Designing a minibinder against the putative metal-dependent hydrolase F7732_14170

Target sequence: MNLQYPIGKFQHPGKITAEHVNSWIDDIKNLPNRLQQLVGTLSEEQLDTAYRDGGWTVRQVVHHIADSHMNAYIRFKWALTEDQPVIKAYHEAKWAELPDTKMPIGVSISLISALHERWTYLLQNLDDDNLKVIFIHPDSGEVTLEENIGRYAWHGEHHLAHIQALCSRMDWL

Starting binder sequence: QSLAALLDFEESYERMESYFEYEKERLEEKEENGEEVSEASKKFLKEMEEDVEEEEEDLEEAIAKFR

In silico complex, binder last:
Amino acid sequence: MNLQYPIGKFQHPGKITAEHVNSWIDDIKNLPNRLQQLVGTLSEEQLDTAYRDGGWTVRQVVHHIADSHMNAYIRFKWALTEDQPVIKAYHEAKWAELPDTKMPIGVSISLISALHERWTYLLQNLDDDNLKVIFIHPDSGEVTLEENIGRYAWHGEHHLAHIQALCSRMDWL
Amino acid sequence: QSLAALLDFEESYERMESYFEYEKERLEEKEENGEEVSEASKKFLKEMEEDVEEEEEDLEEAIAKFR
């Protein structure tokens, strides 16, 4: 039976603990290096391979992470500086088809790295009251900052896992 | 088929499983306390579950190829 959590199972169900938040912040902090290690040596042909039938190419996924996490970072700052702001959702599928998603991935890897450095510095300095602050997503409603930290730790892993699975199926690494 | 890549894949799977199990327990606790769980939250949990299942299958295949 595998462990359910990176830091072990915690017996306070339904509560987001400081240990969970810290673990998620670490996951966000480490994502850029893990992404670089995974995709940094892939060829142009490999980068332009869809991670599954009908899915995005690896190149699109890398640029999407940059787009998505820029939006996330800004939403954190809005939530901390405005009163329960309503954020604007974006059309991620349409963004993934814009011309800049055809660029070499190095530009987005650099952007993600710098963005995550600022982002996790901000997150590491939030107190308990800050973590309970919300923003309002037009599709999903109220989202607390502590909940959103966990969602973006997952989001980074979600995309990394798809690329890892592709690399494994194709025997690239 | 490097061993390092396989270990990274295994670690990724464990993180994904952990995120899913934690979110599942959180939403179950909300329901037990009489709190409403949005359809968006249920859809999110389903997406996490599907990811874990897909990654588990891919990891098992990767392990088999390595050996």
């Amino acid at each position: 039976m595998n462990l359910q959590y990176p830091i072990g199972k915690f017996q306070h169900p339904g509560k987001i603990t400081a240990e969970h938040v810290n673990s998620w912040i670490d996951d966000i902090k480490n994502l850029p290096n893990r992404l670089q290690q995974l995709v940094g040596t892939l060829s142009e042909e490999q980068l332009d391979t869809a991670y599954r039938d009908g899915g995005w190419t690896v190149r699109q996924v890398v640029h999407h992470i940059a787009d998505s996490h820029m939006n996330a970072y800004i939403r954190f700052k809005w939530a901390l500086t405005e009163d329960q702001p309503v954020i604007k959702a974006y059309h991620e599928a349409k963004w993934a088809e814009l011309p800049d998603t055809k660029m070499p991935i190095g530009v987005s890897i650099s952007l993600i790295s710098a963005l995550h450095e600022r982002w996790t510095y901000l997150l590491q300095n939030l107190d308990d009251d800050n973590l309970k602050v919300i923003f309002i997503h037009p599709d999903s409603g109220e989202v607390t900052l502590e909940e959103n930290i966990g969602r973006y730790a997952w989001h980074g892993e979600h995309h990394l896992a798809h690329i890892q699975a592709l690399c494994s199926r194709m025997d690239w690494l | 088929q490097s061993l390092a890549a396989l270990l990274d894949f295994e670690e990724s799977y464990e993180r994904m499983e952990s995120y899913f199990e934690y979110e599942k327990e959180r939403l179950e606790e909300k329901e037990e306390n009489g709190e409403e769980v949005s359809e968006a939250s249920k859809k999110f949990l389903k997406e996490m579950e599907e990811d874990v299942e897909e990654e588990e299958e891919d990891l098992e295949e990767a392990i088999a190829k390595f050996r």

Every structure and binding outcome described here is a computed prediction rather than a measurement.

How does a variant with threonine in place of the binder's Gln1, arginine in place of Ser12 and valine in place of Tyr19 stack up against the starting design? Far behind it in predicted binding. Originally, Gln1 makes a backbone hydrogen bond to target Asp171, and Ser12 hydrogen-bonds to target Glu157 and Gln164. Tyr19, like Ser12 on the first helix, lies against target Trp24, Ala153, Trp154 and Glu157 and bonds to Asp27. Valine probably cannot cover that surface, but the variant has no reliable modelled placement to confirm this. The starting design remains the running best.

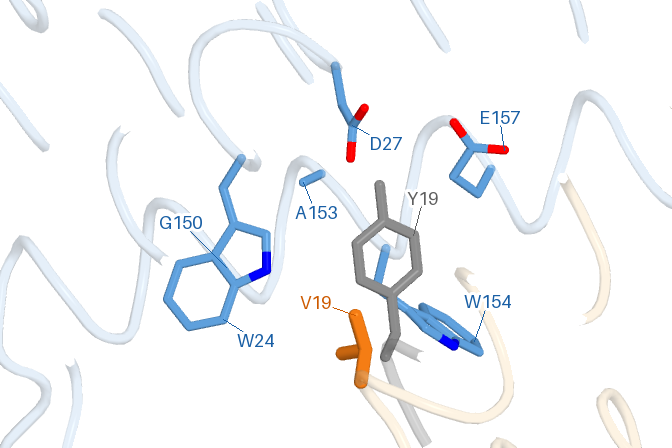
Valine in place of Tyr19 near target Trp24, Asp27 and Trp154, with the old side chain gray, the new one orange and target residues blue. These views use one predicted model apiece and draw its polar contacts as dashes; the description keeps to bonds found in a majority of the models.

Could asparagine in place of Phe9, methionine in place of Ser18 and tryptophan in place of Glu47 cost the binder some of its grip? Yes, the predicted grip loosens sharply, and no dependable complex emerges. In the running best, Phe9 rests on target Ala165 and Ser168, Ser18 meets target Pro6, and Glu47 only grazes target Trp154. Small, polar asparagine may sacrifice the ring's packing, though the other edits could contribute.

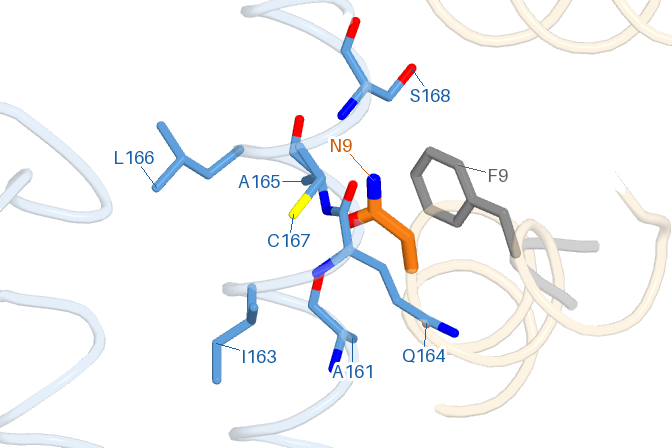
Asparagine in place of Phe9, overlaid on the earlier pose near target Ala165 and Ser168.

Do glutamate in place of the binder's Met16, asparagine in place of Tyr19 and tryptophan in place of Asp58 compromise recognition? Yes, predicted recognition is severely compromised, leaving the binder's position uncertain. Met16 normally nestles against target Trp154, Glu157 and His158, while Asp58, on the second helix, forms a salt bridge with target Arg169. Glutamate might be repelled by target Glu157, asparagine lacks tyrosine's broad face, and tryptophan cannot form a salt bridge.

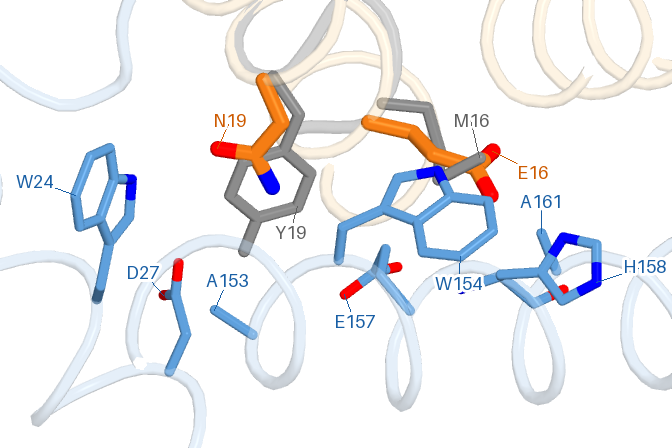
Asparagine in place of Tyr19 and glutamate in place of Met16, overlaid on the earlier pose near target Trp154 and Glu157.

Were the binder to carry tyrosine in place of Phe44, arginine in place of Glu54 and threonine in place of Asp58, how would it fare? It is predicted to do worse than the running best. Phe44 contacts target Arg151 and Trp154; tyrosine keeps only Trp154, adding a hydrogen bond to it. Glu54 merely brushes target His162, whereas arginine brings positive charge near target Arg52. Thr58 touches target Ala165 and Arg169 without the salt bridge. Poorer charge matching is a plausible cause.

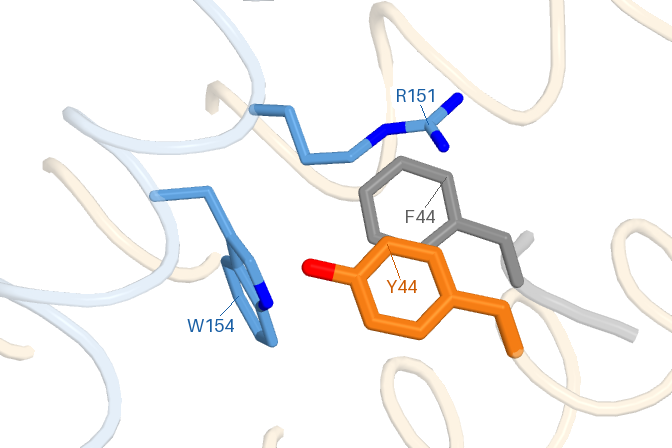
Tyrosine in place of Phe44, with target Arg151 and Trp154.

Do methionine in place of Gln1, glycine in place of Glu29 and glutamate in place of Asp51 disrupt the binder's association with the target? No, modelled association is about the same, and the edits are not kept. Met1 trades the bond to target Asp171 for packing on Ser168, and Gly29 gives up contact with target Pro13 and Gly14. The longer Glu51 moves its hydrogen bond from target His158 to His162 while leaning on Trp154 and His158. Gains and losses may cancel.

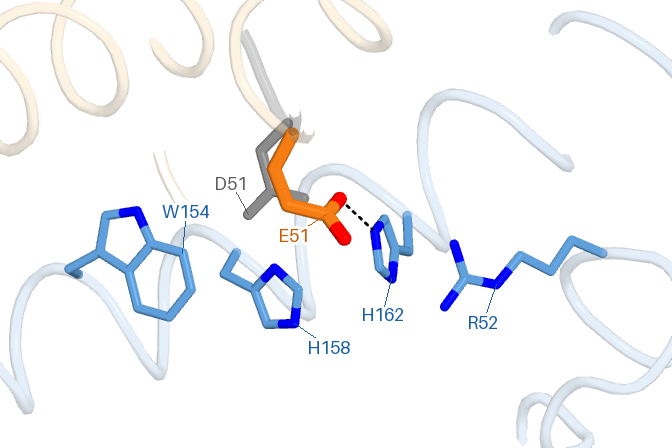
Glutamate in place of Asp51, with target Trp154, His158 and His162.

Would you expect isoleucine in place of Phe9 and valine in place of both Tyr19 and Glu29 to loosen this binder's hold? Yes, the computed hold loosens greatly, with no trustworthy bound arrangement. Glu29 appeared dispensable in the previous step, so suspicion falls on losing the rings that face target Ala165, Trp24 and Trp154. Shorter, branched side chains offer less surface to pack with.

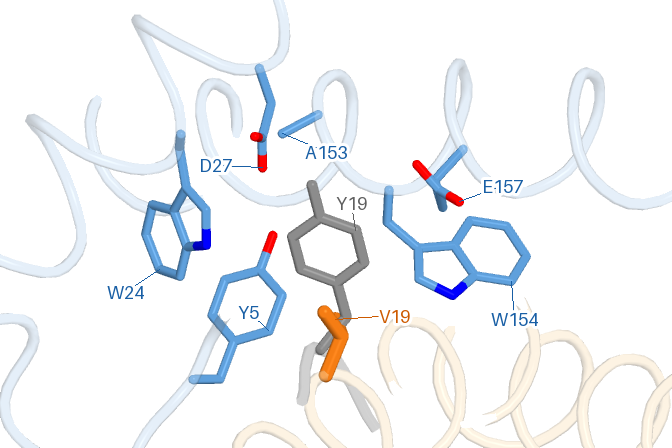
Valine in place of Tyr19, with target Trp24, Ala153 and Trp154.

How does a binder with isoleucine in place of Glu17, valine in place of Tyr22 and asparagine in place of Ala62 stack up against the running best? Behind it, by prediction. Position 17 has no stable target contact either way. Val22 still meets target His20 and Trp24, but loses tyrosine's packing on Ile16 and its hydrogen bonds to the target backbone at Lys15 and Ile16. New bonds from Asn62 to target Ser168 and Arg169 apparently do not compensate.

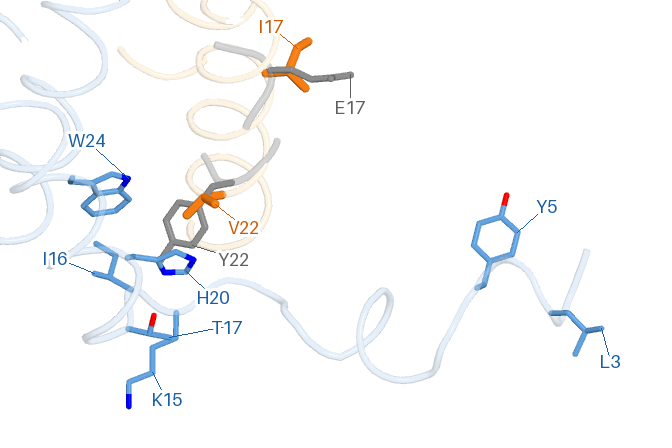
Valine in place of Tyr22 and isoleucine in place of Glu17, with target Ile16, His20 and Trp24.

Could tryptophan in place of Arg15, isoleucine in place of Ser18 and tyrosine in place of Glu25 cost the binder some grip? Yes, the predicted grip is far weaker, and the variant cannot be placed reliably. Arg15 forms a salt bridge with target Asp27 and rests on Glu157, despite the like charge of nearby target Arg34. Losing that bridge may matter more than changing Ser18, beside target Pro6, or Glu25, which hardly reaches the target.

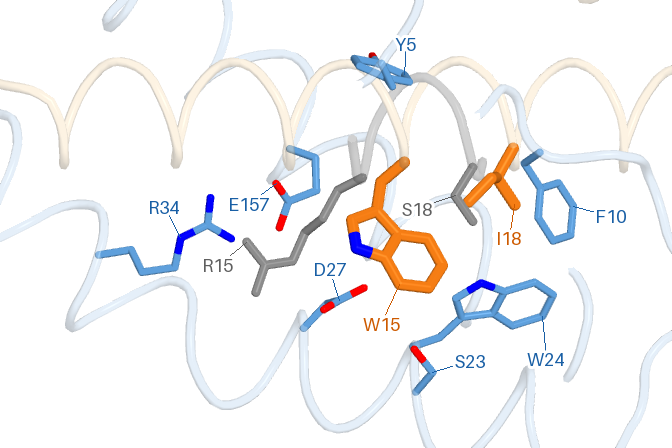
Tryptophan in place of Arg15 and isoleucine in place of Ser18, with target Asp27, Arg34 and Glu157.

Do histidine in place of the binder's Met16, alanine in place of Tyr22 and tryptophan in place of Glu55 compromise recognition? Yes, computed recognition suffers badly, and no clear binding mode remains. Histidine may fit beside target Trp154 less readily than flexible methionine, alanine offers little to target His20 and Trp24, and tryptophan could crowd the spot where Glu55 meets target Ala161.

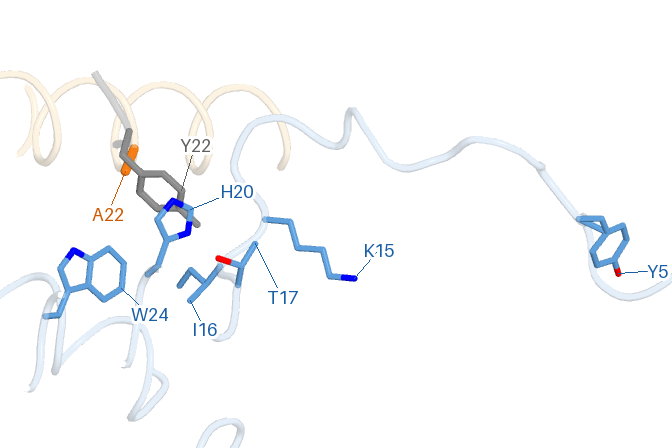
Alanine in place of Tyr22, with target Ile16, His20 and Trp24.

Were the binder to carry tryptophan in place of Gln1, glutamate in place of Asp58 and arginine in place of Lys65, how would it fare? Better, the prediction says, and this variant becomes the running best. Trp1 keeps the backbone bond to target Asp171 and adds packing against Ser168 and Leu173. Glu58 retains the salt bridge with target Arg169 and now packs against it too. Arg65 exchanges lysine's bond to the backbone of target Arg169 for one to Ser168, while lying against Arg169. Together, the larger side chains seem to cover the target's C-terminal end more fully.

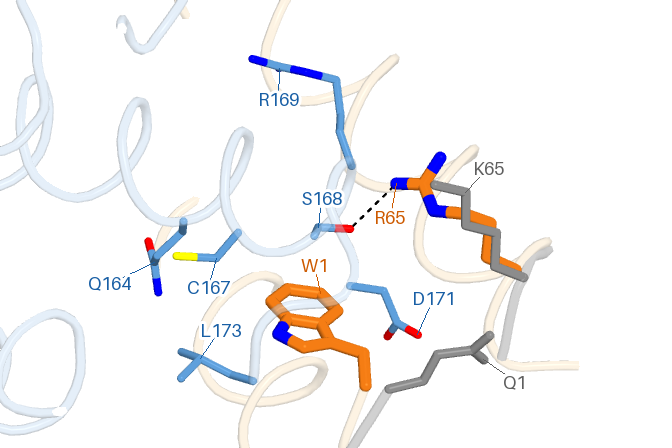
Tryptophan in place of Gln1 and arginine in place of Lys65, with target Ser168, Arg169 and Leu173.

Do tyrosine in place of Phe9, leucine in place of Arg26 and aspartate in place of Phe44 disrupt the binder's association? Yes, predicted association is heavily disrupted, with no credible complex. In the running best, Phe9 sits on target Gln164 and Ala165, Arg26 pairs with target Glu147, and Phe44 covers target Arg151 and Trp154. A small, charged aspartate seems a poor partner for that tryptophan, although this step cannot separate the edits.

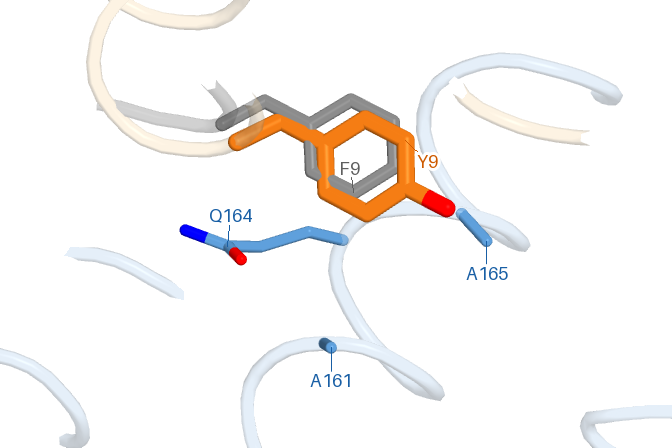
Tyrosine in place of Phe9, with target Ala161, Gln164 and Ala165.

Would you expect methionine in place of Trp1, leucine in place of Tyr22 and serine in place of Arg26 to loosen this binder's hold? No, the modelled hold is essentially unchanged, and the running best stays. Met1 contacts target Cys167 and Ser168 and keeps the bond to Asp171, while Leu22 takes over tyrosine's packing on target His20 and Trp24. Ser26 loses the salt bridge to target Glu147, which suggests it is dispensable, though new hydrogen bonds elsewhere may offset the loss.

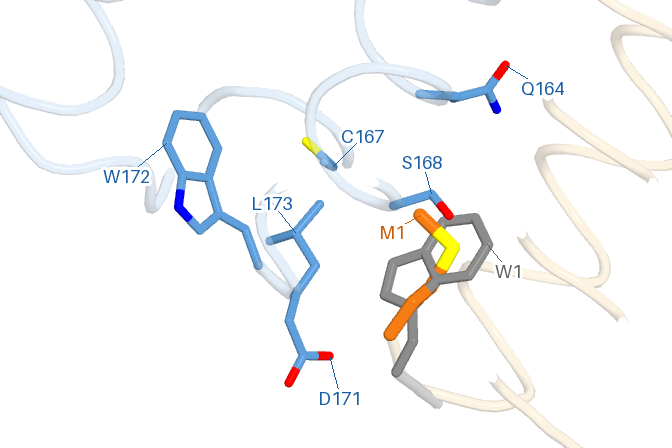
Methionine in place of Trp1, with target Cys167, Ser168 and Asp171.

How does a binder with isoleucine in place of both Glu14 and Met16, and histidine in place of Tyr19, stack up against the running best? Far behind it in the prediction, without a settled position on the target. Glu14 has no stable target contact, whereas Met16 and Tyr19 both press on target Trp154 and Glu157. Isoleucine is still hydrophobic and histidine still aromatic, so size and shape may matter here as well.

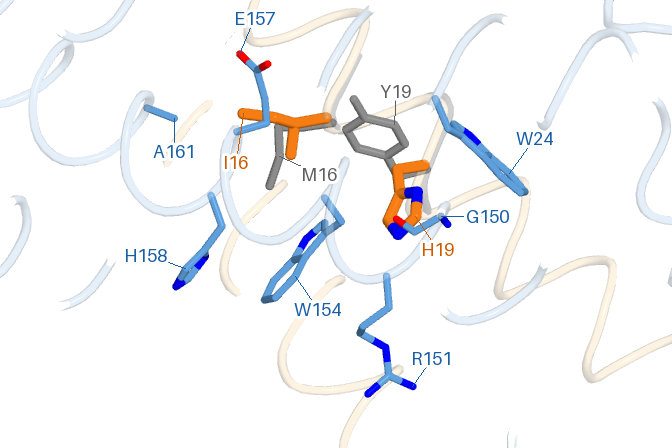
Histidine in place of Tyr19 and isoleucine in place of Met16, overlaid on the earlier pose near target Trp24 and Trp154.

Could aspartate in place of Tyr22, leucine in place of Arg26 and threonine in place of Ala62 cost the binder some grip? Yes, the computed grip falls steeply, and the bound geometry is uncertain. Ala62 only skims target Ser168, and losing Arg26's bridge to target Glu147 was tolerated earlier. The likelier problem is a short, charged aspartate where tyrosine lay against the rings of target His20 and Trp24.

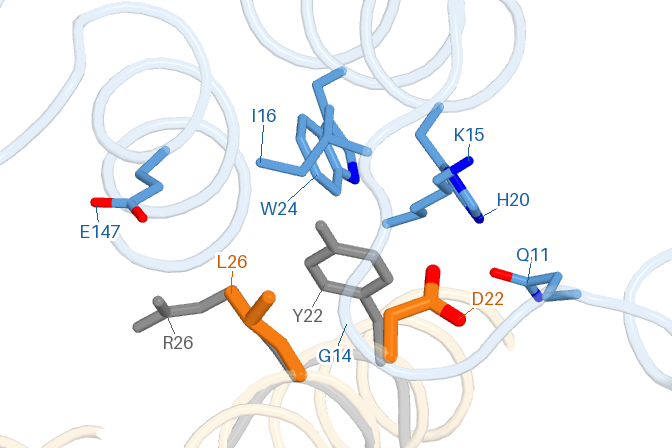
Aspartate in place of Tyr22 and leucine in place of Arg26, overlaid on the earlier pose near target His20, Trp24 and Glu147.

Do leucine in place of both Glu25 and Ala62, and glutamine in place of Arg65, compromise the binder's recognition of the target? Yes, predicted recognition is much poorer. Leu25 loses glutamate's contact with target Pro13 and scarcely reaches Phe10. Leu62 settles on target Ser168, but Gln65 gives up arginine's contacts with target Ser168 and Arg169. Binder Trp1 also leaves Ser168, and binder Ser2 loses its backbone bond to target Leu173, suggesting that this end of the interface frays.

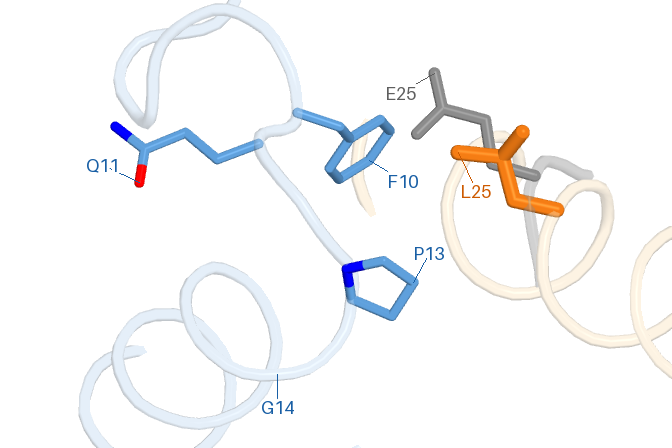
Leucine in place of Glu25, with target Phe10 and Pro13.

Were the binder to carry glutamate in place of Asp8, tyrosine in place of Glu11 and leucine in place of Tyr22, how would it fare? Far better in predicted binding, and all three edits join the running best. Asp8 and Glu11 had little or no target contact. Now Glu8 forms a salt bridge with target Arg34 and a backbone bond to Gln164, while Tyr11 lies across target Asp27 and Arg34, hydrogen-bonding to Asp27. Leu22 keeps target His20 and Trp24 and adds Gly14. The binder shifts, and its Tyr19 loses the bond to target Asp27. Since Leu22 appeared earlier without a net gain, the new contacts around target Arg34 are the likelier explanation, though no edit is isolated.

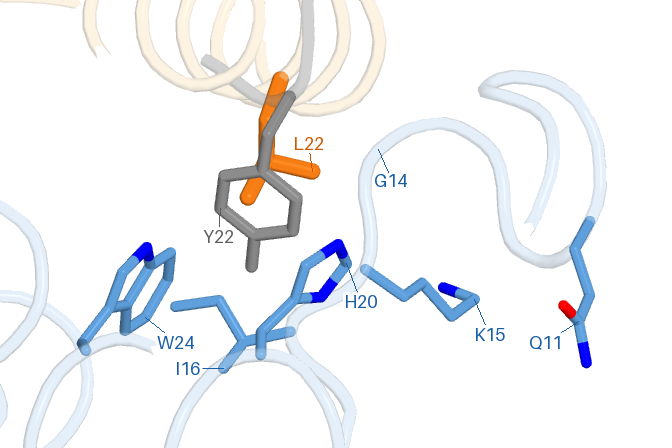
Leucine in place of Tyr22, with target Gly14, His20 and Trp24.

Do asparagine in place of Trp1, lysine in place of Tyr19 and leucine in place of Ala40 disrupt the binder's association? Yes, modelled association is severely disrupted, leaving no reliable structure. In the running best, Trp1 covers target Cys167 and Ser168, Tyr19 sits among target Trp24, Gly150, Arg151 and Trp154, and Ala40 meets target Asp139 and Ser140. Lysine would remove a ring and bring positive charge near target Arg151, and leucine may be too bulky for its spot.

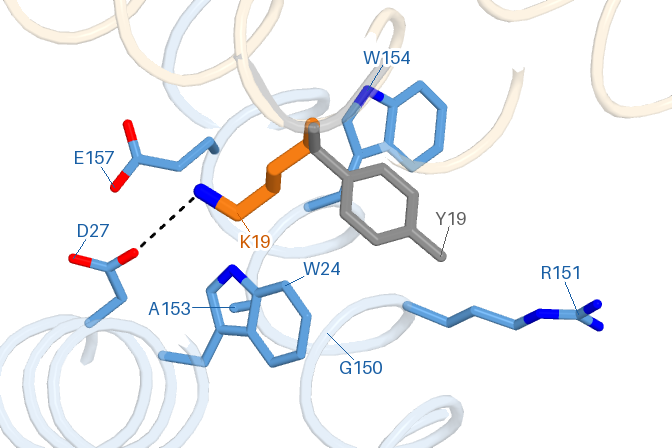
Lysine in place of Tyr19, with target Trp24, Arg151 and Trp154.

Would you expect tyrosine in place of both Trp1 and Asp51, and valine in place of Met48, to loosen this binder's hold? Yes, the predicted hold is far looser, with no convincing placement. Valine may fall short of target Trp154, which Met48 reaches, and a bulky ring may not reproduce Asp51's hydrogen bonds to target His158 and His162. Whether tyrosine can stand in for Trp1 against target Cys167 and Ser168 is unresolved.

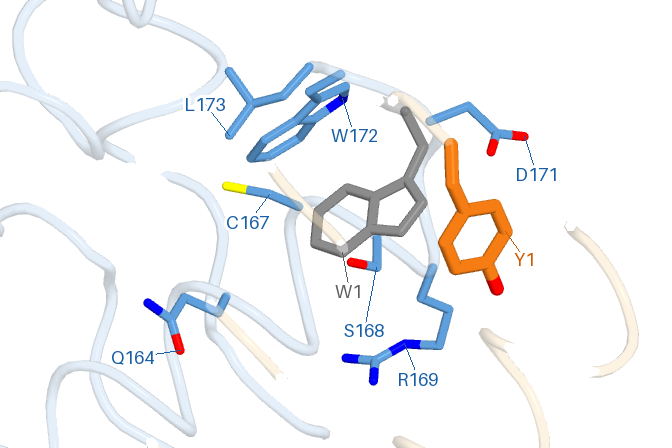
Tyrosine in place of Trp1, with target Cys167, Ser168 and Leu173.

The best design overall carries Trp1, Glu8, Tyr11, Leu22, Glu58 and Arg65. Its interface is confidently modelled, and it is predicted to bind far better than the starting design.

Final binder sequence: WSLAALLEFEYSYERMESYFELEKERLEEKEENGEEVSEASKKFLKEMEEDVEEEEEELEEAIARFR

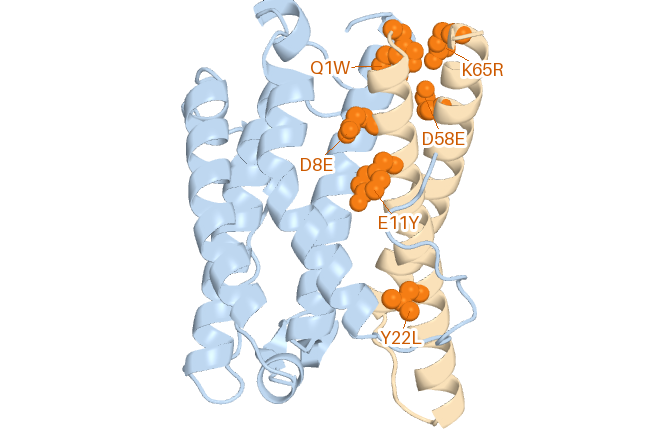
The whole final complex, with the target pale blue, the binder pale orange and side chains that differ from the start as orange spheres.

The predictions favor a binder that surrounds target Trp154 with aromatic and flexible hydrophobic side chains: Met16 and Tyr19 from the first helix, Phe44 and Met48 from the second. Flanking this core, they favor Phe9 against target Ala165 and leucine or tyrosine at position 22 against target His20 and Trp24. Every variant that changed binder position 9, 16 or 19 fared far worse, though edits always came in groups, so each position's role is inferred.

Around the core, the predictions favor complementary polar groups: Glu8 and Tyr11 toward target Arg34, Arg15 toward target Asp27, a small Ser12 by target Glu157 and Gln164, and an acidic residue at 51 by target His158 and His162. Acidic residues at binder positions 54 and 58 suit target Arg52 and Arg169, while tryptophan or methionine at position 1 and arginine at 65 cover the area around target Ser168. The changes they disfavor are shrinking or charging the core side chains, placing positive charge beside target Arg52, and giving up contacts with the target's C-terminal end.